# Nanobody replacements against a Micromonosporaceae TfoX N-terminal domain-containing protein

Target sequence: MPSRKVSTPQWEQLLAAVQDLHPEVTSGAMFGMPCAKAGGKAFMGSFDGGAVFKLDEPTRGQALSLAGSELFDPSGGRPMREWIVVGVHHQDRWITFAQAALDKVRPA

Starting nanobody (the binder, numbered sequentially rather than by an antibody scheme): QVQLVESGGALVQPGGSLRLSCAASGFTSNDYPVQWYRQAPGKEREWVAGMGRNYNFSSYEDSVKGRFTISRDDARNTVYLQMNSLKPEDTAVYYCNVYYGRDYWGQGTQVTVSS

Predicted complex (target, then binder):
């Protein structure tokens, strides 16, 4: 299977938009996955051709309701319940999830 | 001294429109993103719209796309949020936010959508 933890043009577009809106956001890696961080904490990343977001309710439920969305389970057995993978066919929704995820990790 | 002052909040009926303003002063350049957030009673603050630095890029939370428009008047150092087709769920205090070395927030303006 090809690596599921690679950057894509769509991820790079999202990262650039988020950094333009929030210059304090940095890029990095989480378990080898390209990710974005604020205050040293990852809140989104590039996974499986889509993007993954760390979300609380009610936004988590909204993300999961989109067709093809899944809990983030990079090891194939222990899903990370707060992290939702949203496929590229919903990339018009990504900025909303990115902002919600960022708001949870950035300092007040 | 940096200041952000929101204005334009009001009580309106569903389907109505409002234009919010955010007057920014005390910044040494216009090279900063501007964003609108809102907070309804008993809820966490949520992002509504943003306009990036010098790219004239704008983006919107899903529930407001097609109804709200962010714009900027550099000559007046003012950012606007045009809100159309208002719904009761848009009821909240609206805050302007700028990141310029740190986050700056206004004190907010109340929007109430009720019949």
């Amino acid at each position: 299977m090809p690596s599921r933890k690679v950057s894509t043009p769509q991820w790079e577009q999202l990262l650039a938009a988020v950094q333009d809106l929030h210059p304090e956001v940095t890029s990095g890696a989480m378990f080898g996955m390209p990710c974005a961080k604020a205050g040293g904490k990852a809140f989104m990343g590039s996974f499986d051709g889509g993007a993954v977001f760390k979300l609380d309710e009610p936004t988590r439920g909204q993300a999961l309701s989109l067709a093809g969305s899944e809990l983030f389970d990079p090891s194939g057995g222990r899903p990370m319940r707060e992290w939702i993978v949203v496929g590229v066919h919903h990339q018009d929704r990504w900025i909303t999830f990115a902002q919600a995820a960022l708001d949870k990790v950035r300092p007040a | 001294q940096v200041q952000l002052v929101e204005s334009g909040g009001a009580l309106v009926q569903p389907g109505g429109s409002l234009r919010l303003s955010c007057a920014a002063s005390g910044f040494t350049s216009n090279d900063y993103p501007v964003q609108w957030y809102r907070q309804a009673p008993g809820k966490e603050r949520e992002w509504v719209a943003g306009m990036g630095r010098n790219y004239n890029f704008s983006s919107y939370e899903d529930s407001v796309k097609g109804r709200f428009t962010i714009s900027r008047d550099d000559a007046r150092n003012t950012v606007y949020l045009q809100m159309n087709s208002l719904k009761p769920e848009d009821t909240a205090v609206y805050y302007c936010n700028v990141y310029y070395g740190r986050d700056y927030w206004g004190q907010g303006t109340q929007v109430t959508v009720s019949s």

All structures and binding effects described here are computed predictions, not measurements.

## 1. Candidate Y55N

Binder Y55, in CDR2, has no stable contact with the target. Its replacement is predicted to be helpful, and the candidate becomes the template, the design on which further replacements are made. N55 also lacks stable contacts, but neighboring N56 gains a hydrogen bond to target D20, suggesting an indirect effect through the loop.

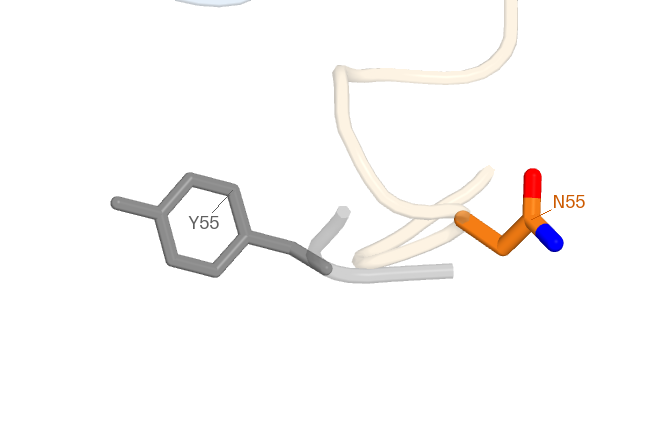
Y55N in overlay, with no target residue near enough to draw; close-ups show old side chains in gray, new ones in orange and target residues in blue. Only one of the repeated predictions is pictured each time, with dashes for its possible hydrogen bonds; only those that persist from model to model count as bonds in the text.

## 2. Candidate F57Y/S59D/Y99F/N-terminal numbering D103N

In CDR2, F57 packs against target A17, D20 and L21, while S59 grazes L21 and I95. In CDR3, Y99 rests on target P23 and E24, and binder D103 forms a salt bridge with target R106 but lies near the like-charged E24.

The candidate is predicted to bind better and becomes the template. Y57 keeps the same partners, D59 packs on I95, F99 retains E24, and N103 hydrogen-bonds to R106. Binder Y37 gains a hydrogen bond to target D103, while binder Q35 shifts its contacts toward target H22. Relief of repulsion from E24 may contribute, but no single replacement can be credited.

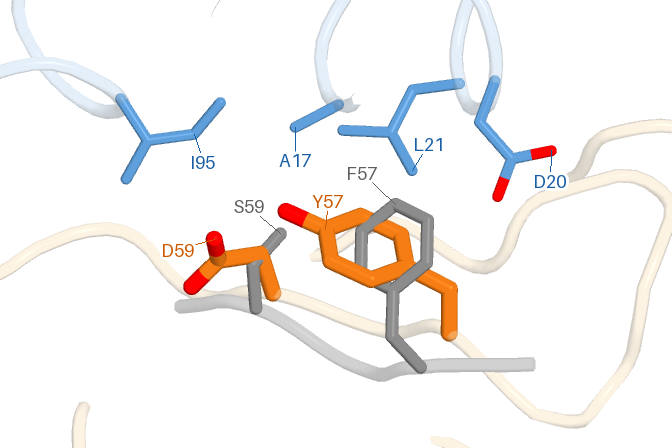
F57Y and S59D with target A17, D20, L21 and I95.

## 3. Candidate G50S

G50, in CDR2, only brushes target L21. Serine here is predicted to be very harmful, and no reliable binding arrangement emerges. There may be too little room for even a small side chain.

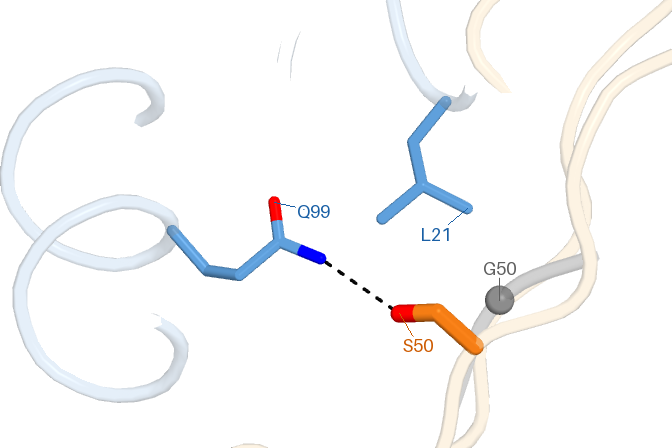
G50S overlaid beside target L21 and Q99.

## 4. Candidate Q35E

Q35, in CDR1, hydrogen-bonds to the backbone of target L21 and packs against H22. The candidate is predicted to bind worse. E35 hydrogen-bonds to target H22 and Q99, but the L21 bond disappears, as do the contacts of binder Y37 with target D103. Unlike an amide, a carboxylate cannot donate a hydrogen bond to a backbone carbonyl, which may explain the loss.

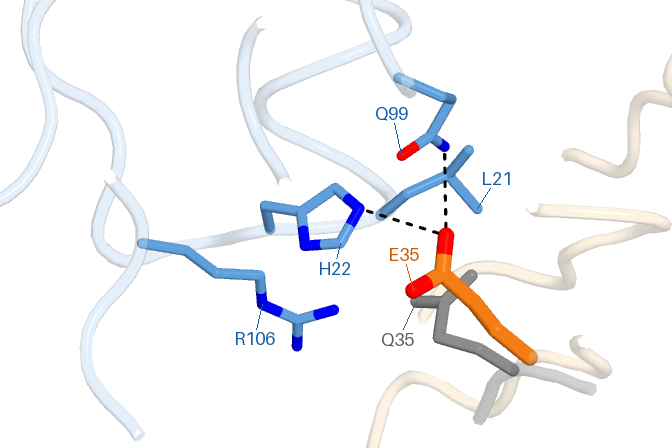
Q35E with target L21, H22, Q99 and R106.

## 5. Candidate G50I/Y57P/D59Q/F99V

Binder G50 grazes target L21, Y57 covers A17, D20 and L21, D59 meets I95, and F99 meets E24. Together, the replacements are predicted to be very harmful, leaving the complex without a dependable model. Since serine is already disruptive at position 50, isoleucine could suffice, although two aromatic rings are also lost.

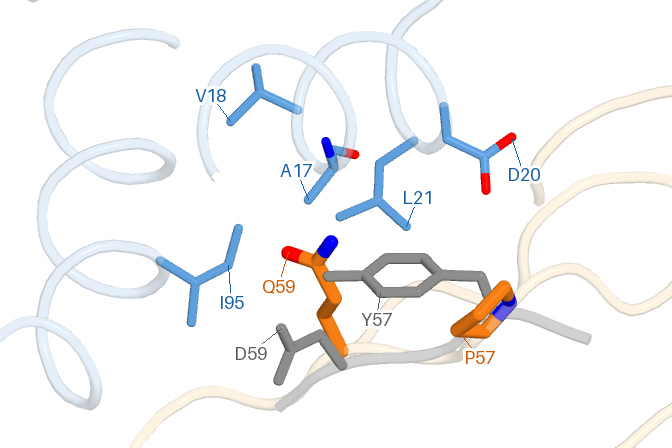
Y57P and D59Q overlaid near target A17, D20, L21 and I95.

## 6. Candidate Q35D/R53V/Y57N/N103L

Binder Q35 and N103 hydrogen-bond to target L21 and R106, respectively, while R53 in CDR2 packs on P23 and Y57 on A17, D20 and L21. Much worse binding is predicted, with no convincing placement on the target. Removing both amides and the ring may strip away several supports at once.

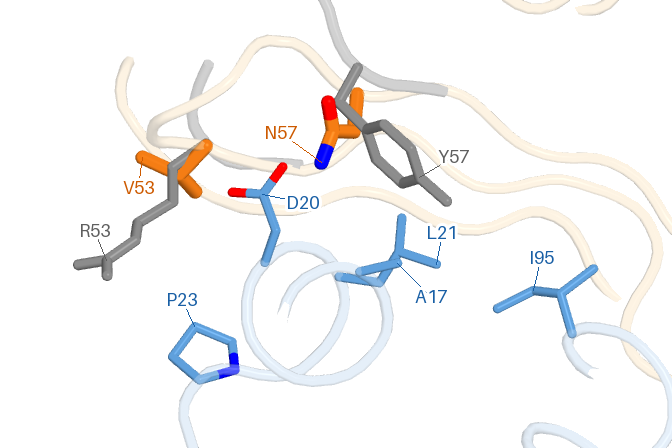
Y57N and R53V overlaid near target A17, D20, L21 and P23.

## 7. Candidate Q35R/G52L/F99R/N103D

Binder Q35 engages target L21 and H22, G52 in CDR2 lightly touches D20 and L21, F99 rests on E24, and N103 bonds to R106. This candidate is predicted to bind much worse, and its position on the target is unresolved. Added bulk near L21 is a possible cause, though the effects cannot be separated.

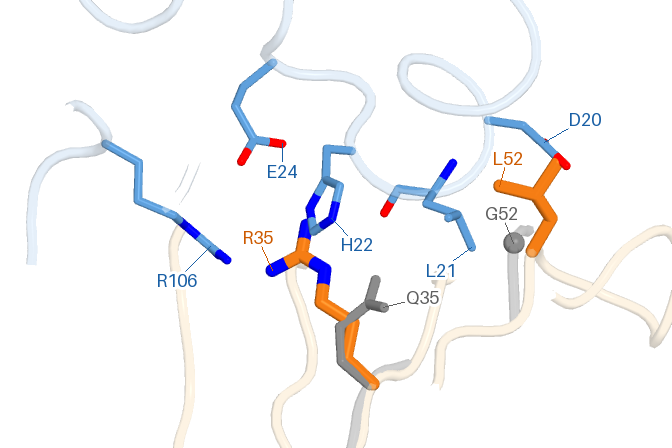
Q35R and G52L overlaid near target D20, L21, H22 and E24.

## 8. Candidate Q35R/G52L/D59S/N103D

In the template, Q35 and G52 sit by target L21, D59 packs on I95, and N103 bonds to R106. The combination is predicted to be very harmful. The nanobody docks differently: R35 bonds to the backbone of target Q19 and D20, L52 packs on A17, L21 and I95, and S59 bonds to target Q99. Binder D103 has no stable partner. The larger side chains may force this rearrangement.

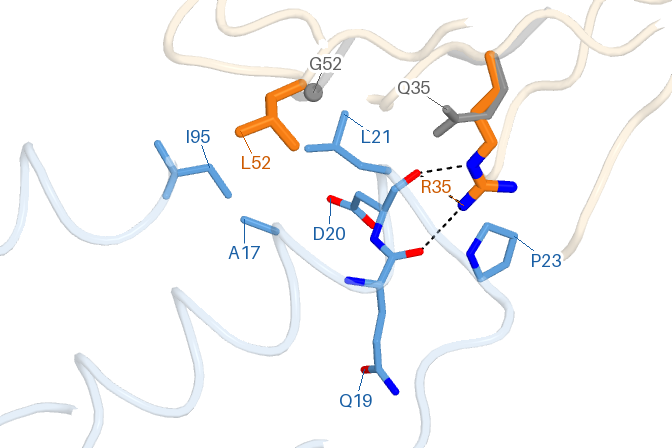
Q35R and G52L in overlay with target A17, Q19, D20, L21, P23 and I95.

## 9. Candidate R53V/Y57V/N97D/F99K

Binder R53 contacts target P23, and Y57 contacts A17, D20 and L21. In CDR3, N97 skims target R106 and F99 lies against E24. The prediction is for much worse binding, without a credible docked structure. The new charges could in principle complement R106 and E24, but any benefit seems outweighed, perhaps by lost packing.

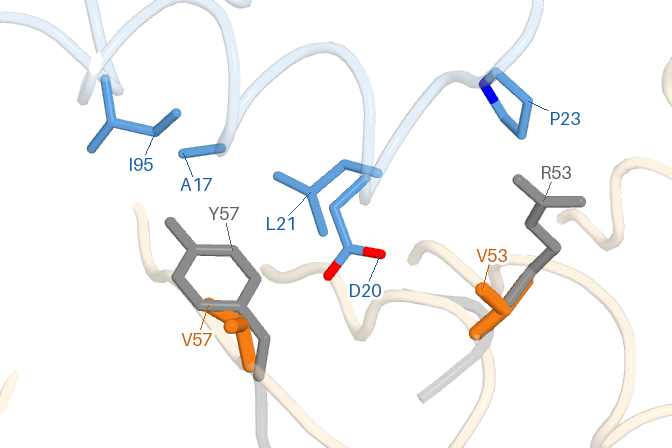
Y57V and R53V overlaid near target A17, D20, L21 and P23.

## 10. Candidate Y57G

Binder Y57 lies across the helical target residues A17, D20 and L21. Glycine is predicted to be very harmful, and no well-defined complex remains. This isolated replacement suggests that the ring supplies important packing, though added loop flexibility could also matter.

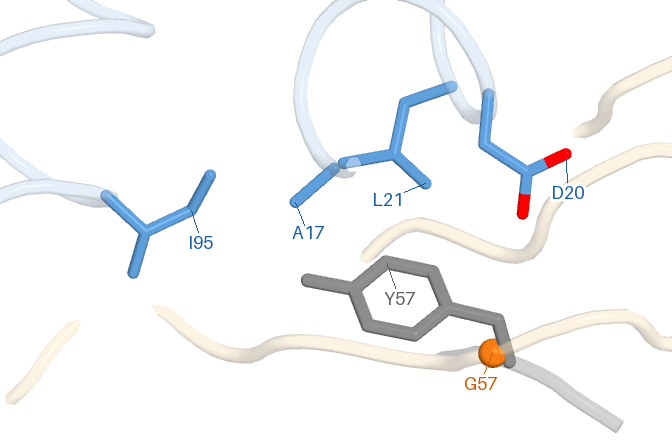
Y57G overlaid near target A17, D20, L21 and I95.

## 11. Candidate Q35K/G52N/D59E/F99Y

Binder Q35 contacts target L21 and H22, G52 skims D20 and L21, D59 touches I95, and F99 touches E24. The candidate is predicted to bind worse. K35 keeps the L21 backbone bond but brings positive charge near target R106. N52 bonds to target D20, E59 adds L21, and Y99 adds P23. Charge repulsion may offset these gains, as may the lost packing of framework W47 on target I95 and framework E61 on target T96.

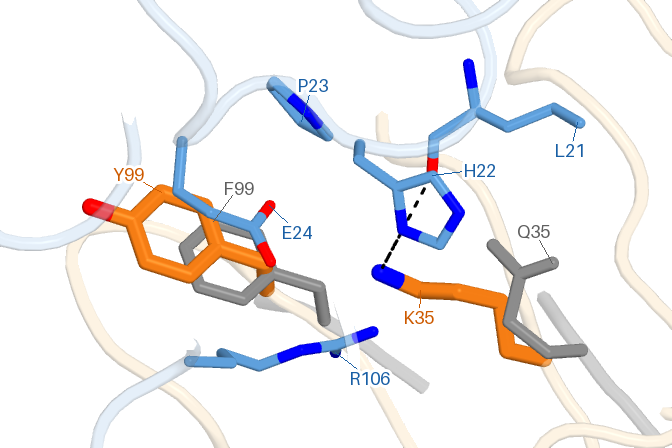
Q35K and F99Y with target L21, H22, P23, E24 and R106.

## 12. Candidate N103L

Binder N103 hydrogen-bonds to target R106. With leucine in its place, the nanobody is predicted to bind much worse. L103 still packs against R106 but cannot form the bond, so a purely nonpolar side chain seems poorly suited to this charged patch.

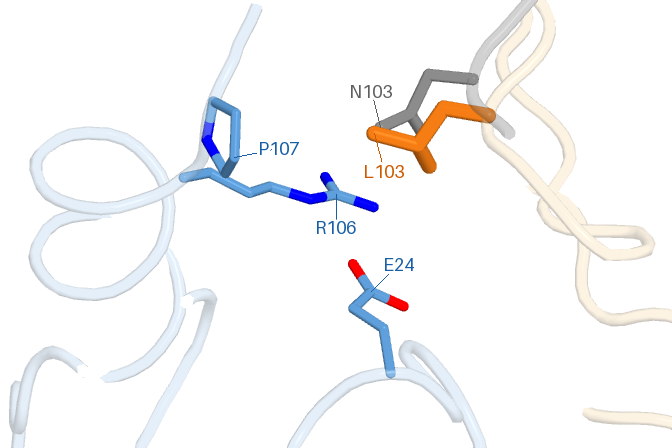
N103L with target E24, R106 and P107.

## 13. Candidate N103Y

The same binder asparagine, bonded to target R106, is exchanged for tyrosine. The replacement is predicted to be harmless but offers no clear gain, so the template keeps N103. Y103 hydrogen-bonds to target E24 and packs on E24, R106 and P107. Its hydroxyl and broad ring may compensate for the lost bond in a way leucine cannot.

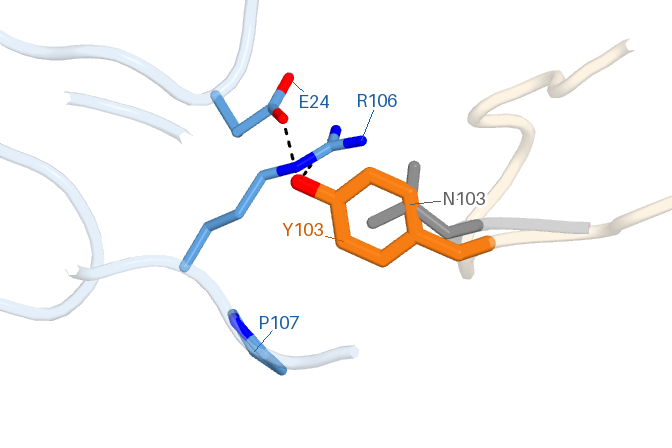
N103Y with target E24, R106 and P107.

## 14. Candidate P33F

P33, in CDR1, nestles against target L21 and P23. Phenylalanine is predicted to be very harmful and yields no trustworthy binding geometry. Its ring may be too large for the site, or the loop may need proline's rigidity.

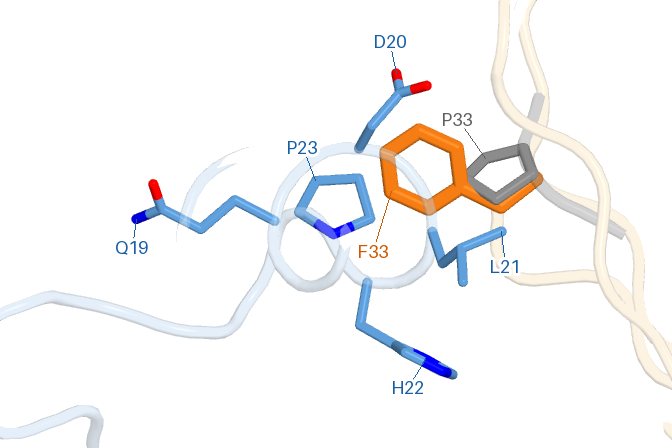
P33F overlaid near target D20, L21, H22 and P23.

## 15. Candidate P33I/N54V/Y57H/N103K

Binder P33 packs on target L21 and P23, N54 in CDR2 grazes D20, Y57 covers A17, D20 and L21, and N103 bonds to R106. Binding is predicted to be much worse, with the docking left uncertain. Loss of proline and placement of lysine near R106 are both plausible causes.

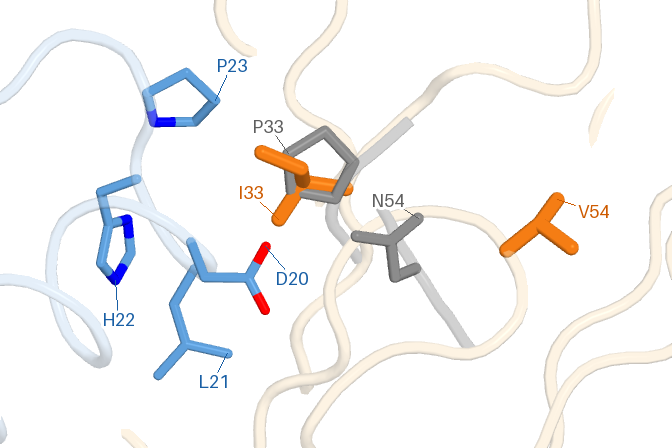
P33I and N54V overlaid near target D20, L21, H22 and P23.

## 16. Candidate D59I

Binder D59 packs against target I95. Its replacement is predicted to be very harmful. I59 reaches both L21 and I95, and binder R53 gains a salt bridge to target D20. However, framework W47 loses its packing on I95, and framework E61 and D62 each lose a contact with target T96. The branched side chain may improve local packing at the cost of unseating the framework.

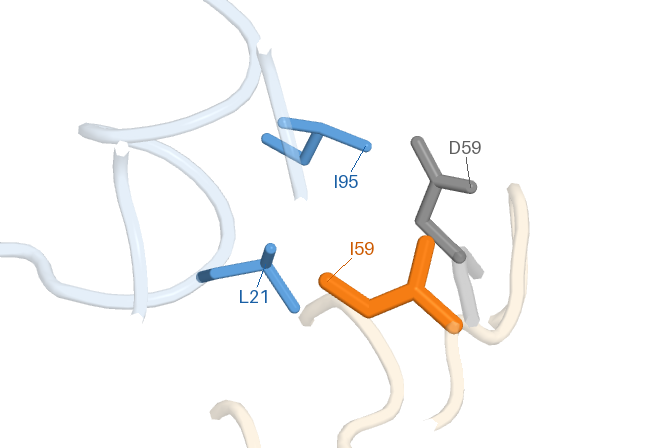
D59I with target L21 and I95.

## 17. Candidate P33N/G50N/R53D/Y57F

Binder P33, G50, R53 and Y57 together contact target A17, D20, L21 and P23. The candidate is predicted to bind much worse and finds no reliable orientation. Phenylalanine occupies position 57 in the starting design, so suspicion falls more on positions 33 and 50, or on the new negative charge at 53 near target D20.

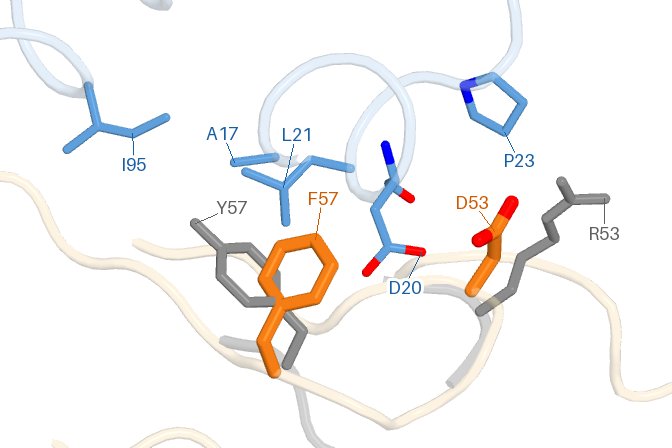
Y57F and R53D overlaid near target A17, D20, L21 and P23.

## The final design and what the target favors

The best design is the second candidate, carrying Y55N/F57Y/S59D/Y99F/D103N. It is predicted to bind much better than the starting nanobody, with moderate confidence in the modelled interface.

Final sequence: QVQLVESGGALVQPGGSLRLSCAASGFTSNDYPVQWYRQAPGKEREWVAGMGRNNNYSDYEDSVKGRFTISRDDARNTVYLQMNSLKPEDTAVYYCNVFYGRNYWGQGTQVTVSS

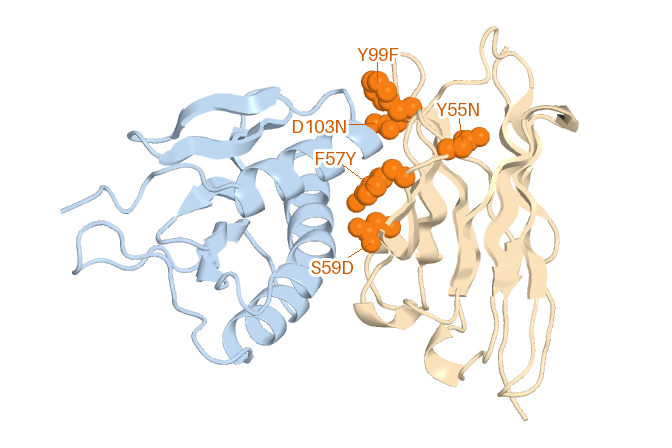
The final complex, with the target in pale blue, the binder in pale orange and side chains that differ from the start as orange spheres.

Around target A17 to P23, the predictions favor a close fit: proline at binder position 33, glycine at 50 and an aromatic ring at 57. Binder Q35 supplies a neutral hydrogen-bond donor to the L21 backbone. By target E24 and R106, they favor an uncharged side chain capable of hydrogen bonding at binder position 103, either asparagine or tyrosine, with F99 packing alongside.

The framework holds the target helix from D92 to D103. Binder W47 packs on target I95 and Q99, E61 and D62 engage T96, D62 pairs with R93, K65 bonds to the D92 backbone, and Y37 bonds to target D103 and R106. These framework positions are untested, but aspartate at neighboring 59 preserves their contacts better than isoleucine.

The predictions argue against bulk at binder positions 33 and 50, removal of the ring at 57, glutamate at 35, and purely aliphatic replacements such as isoleucine at 59 or leucine at 103.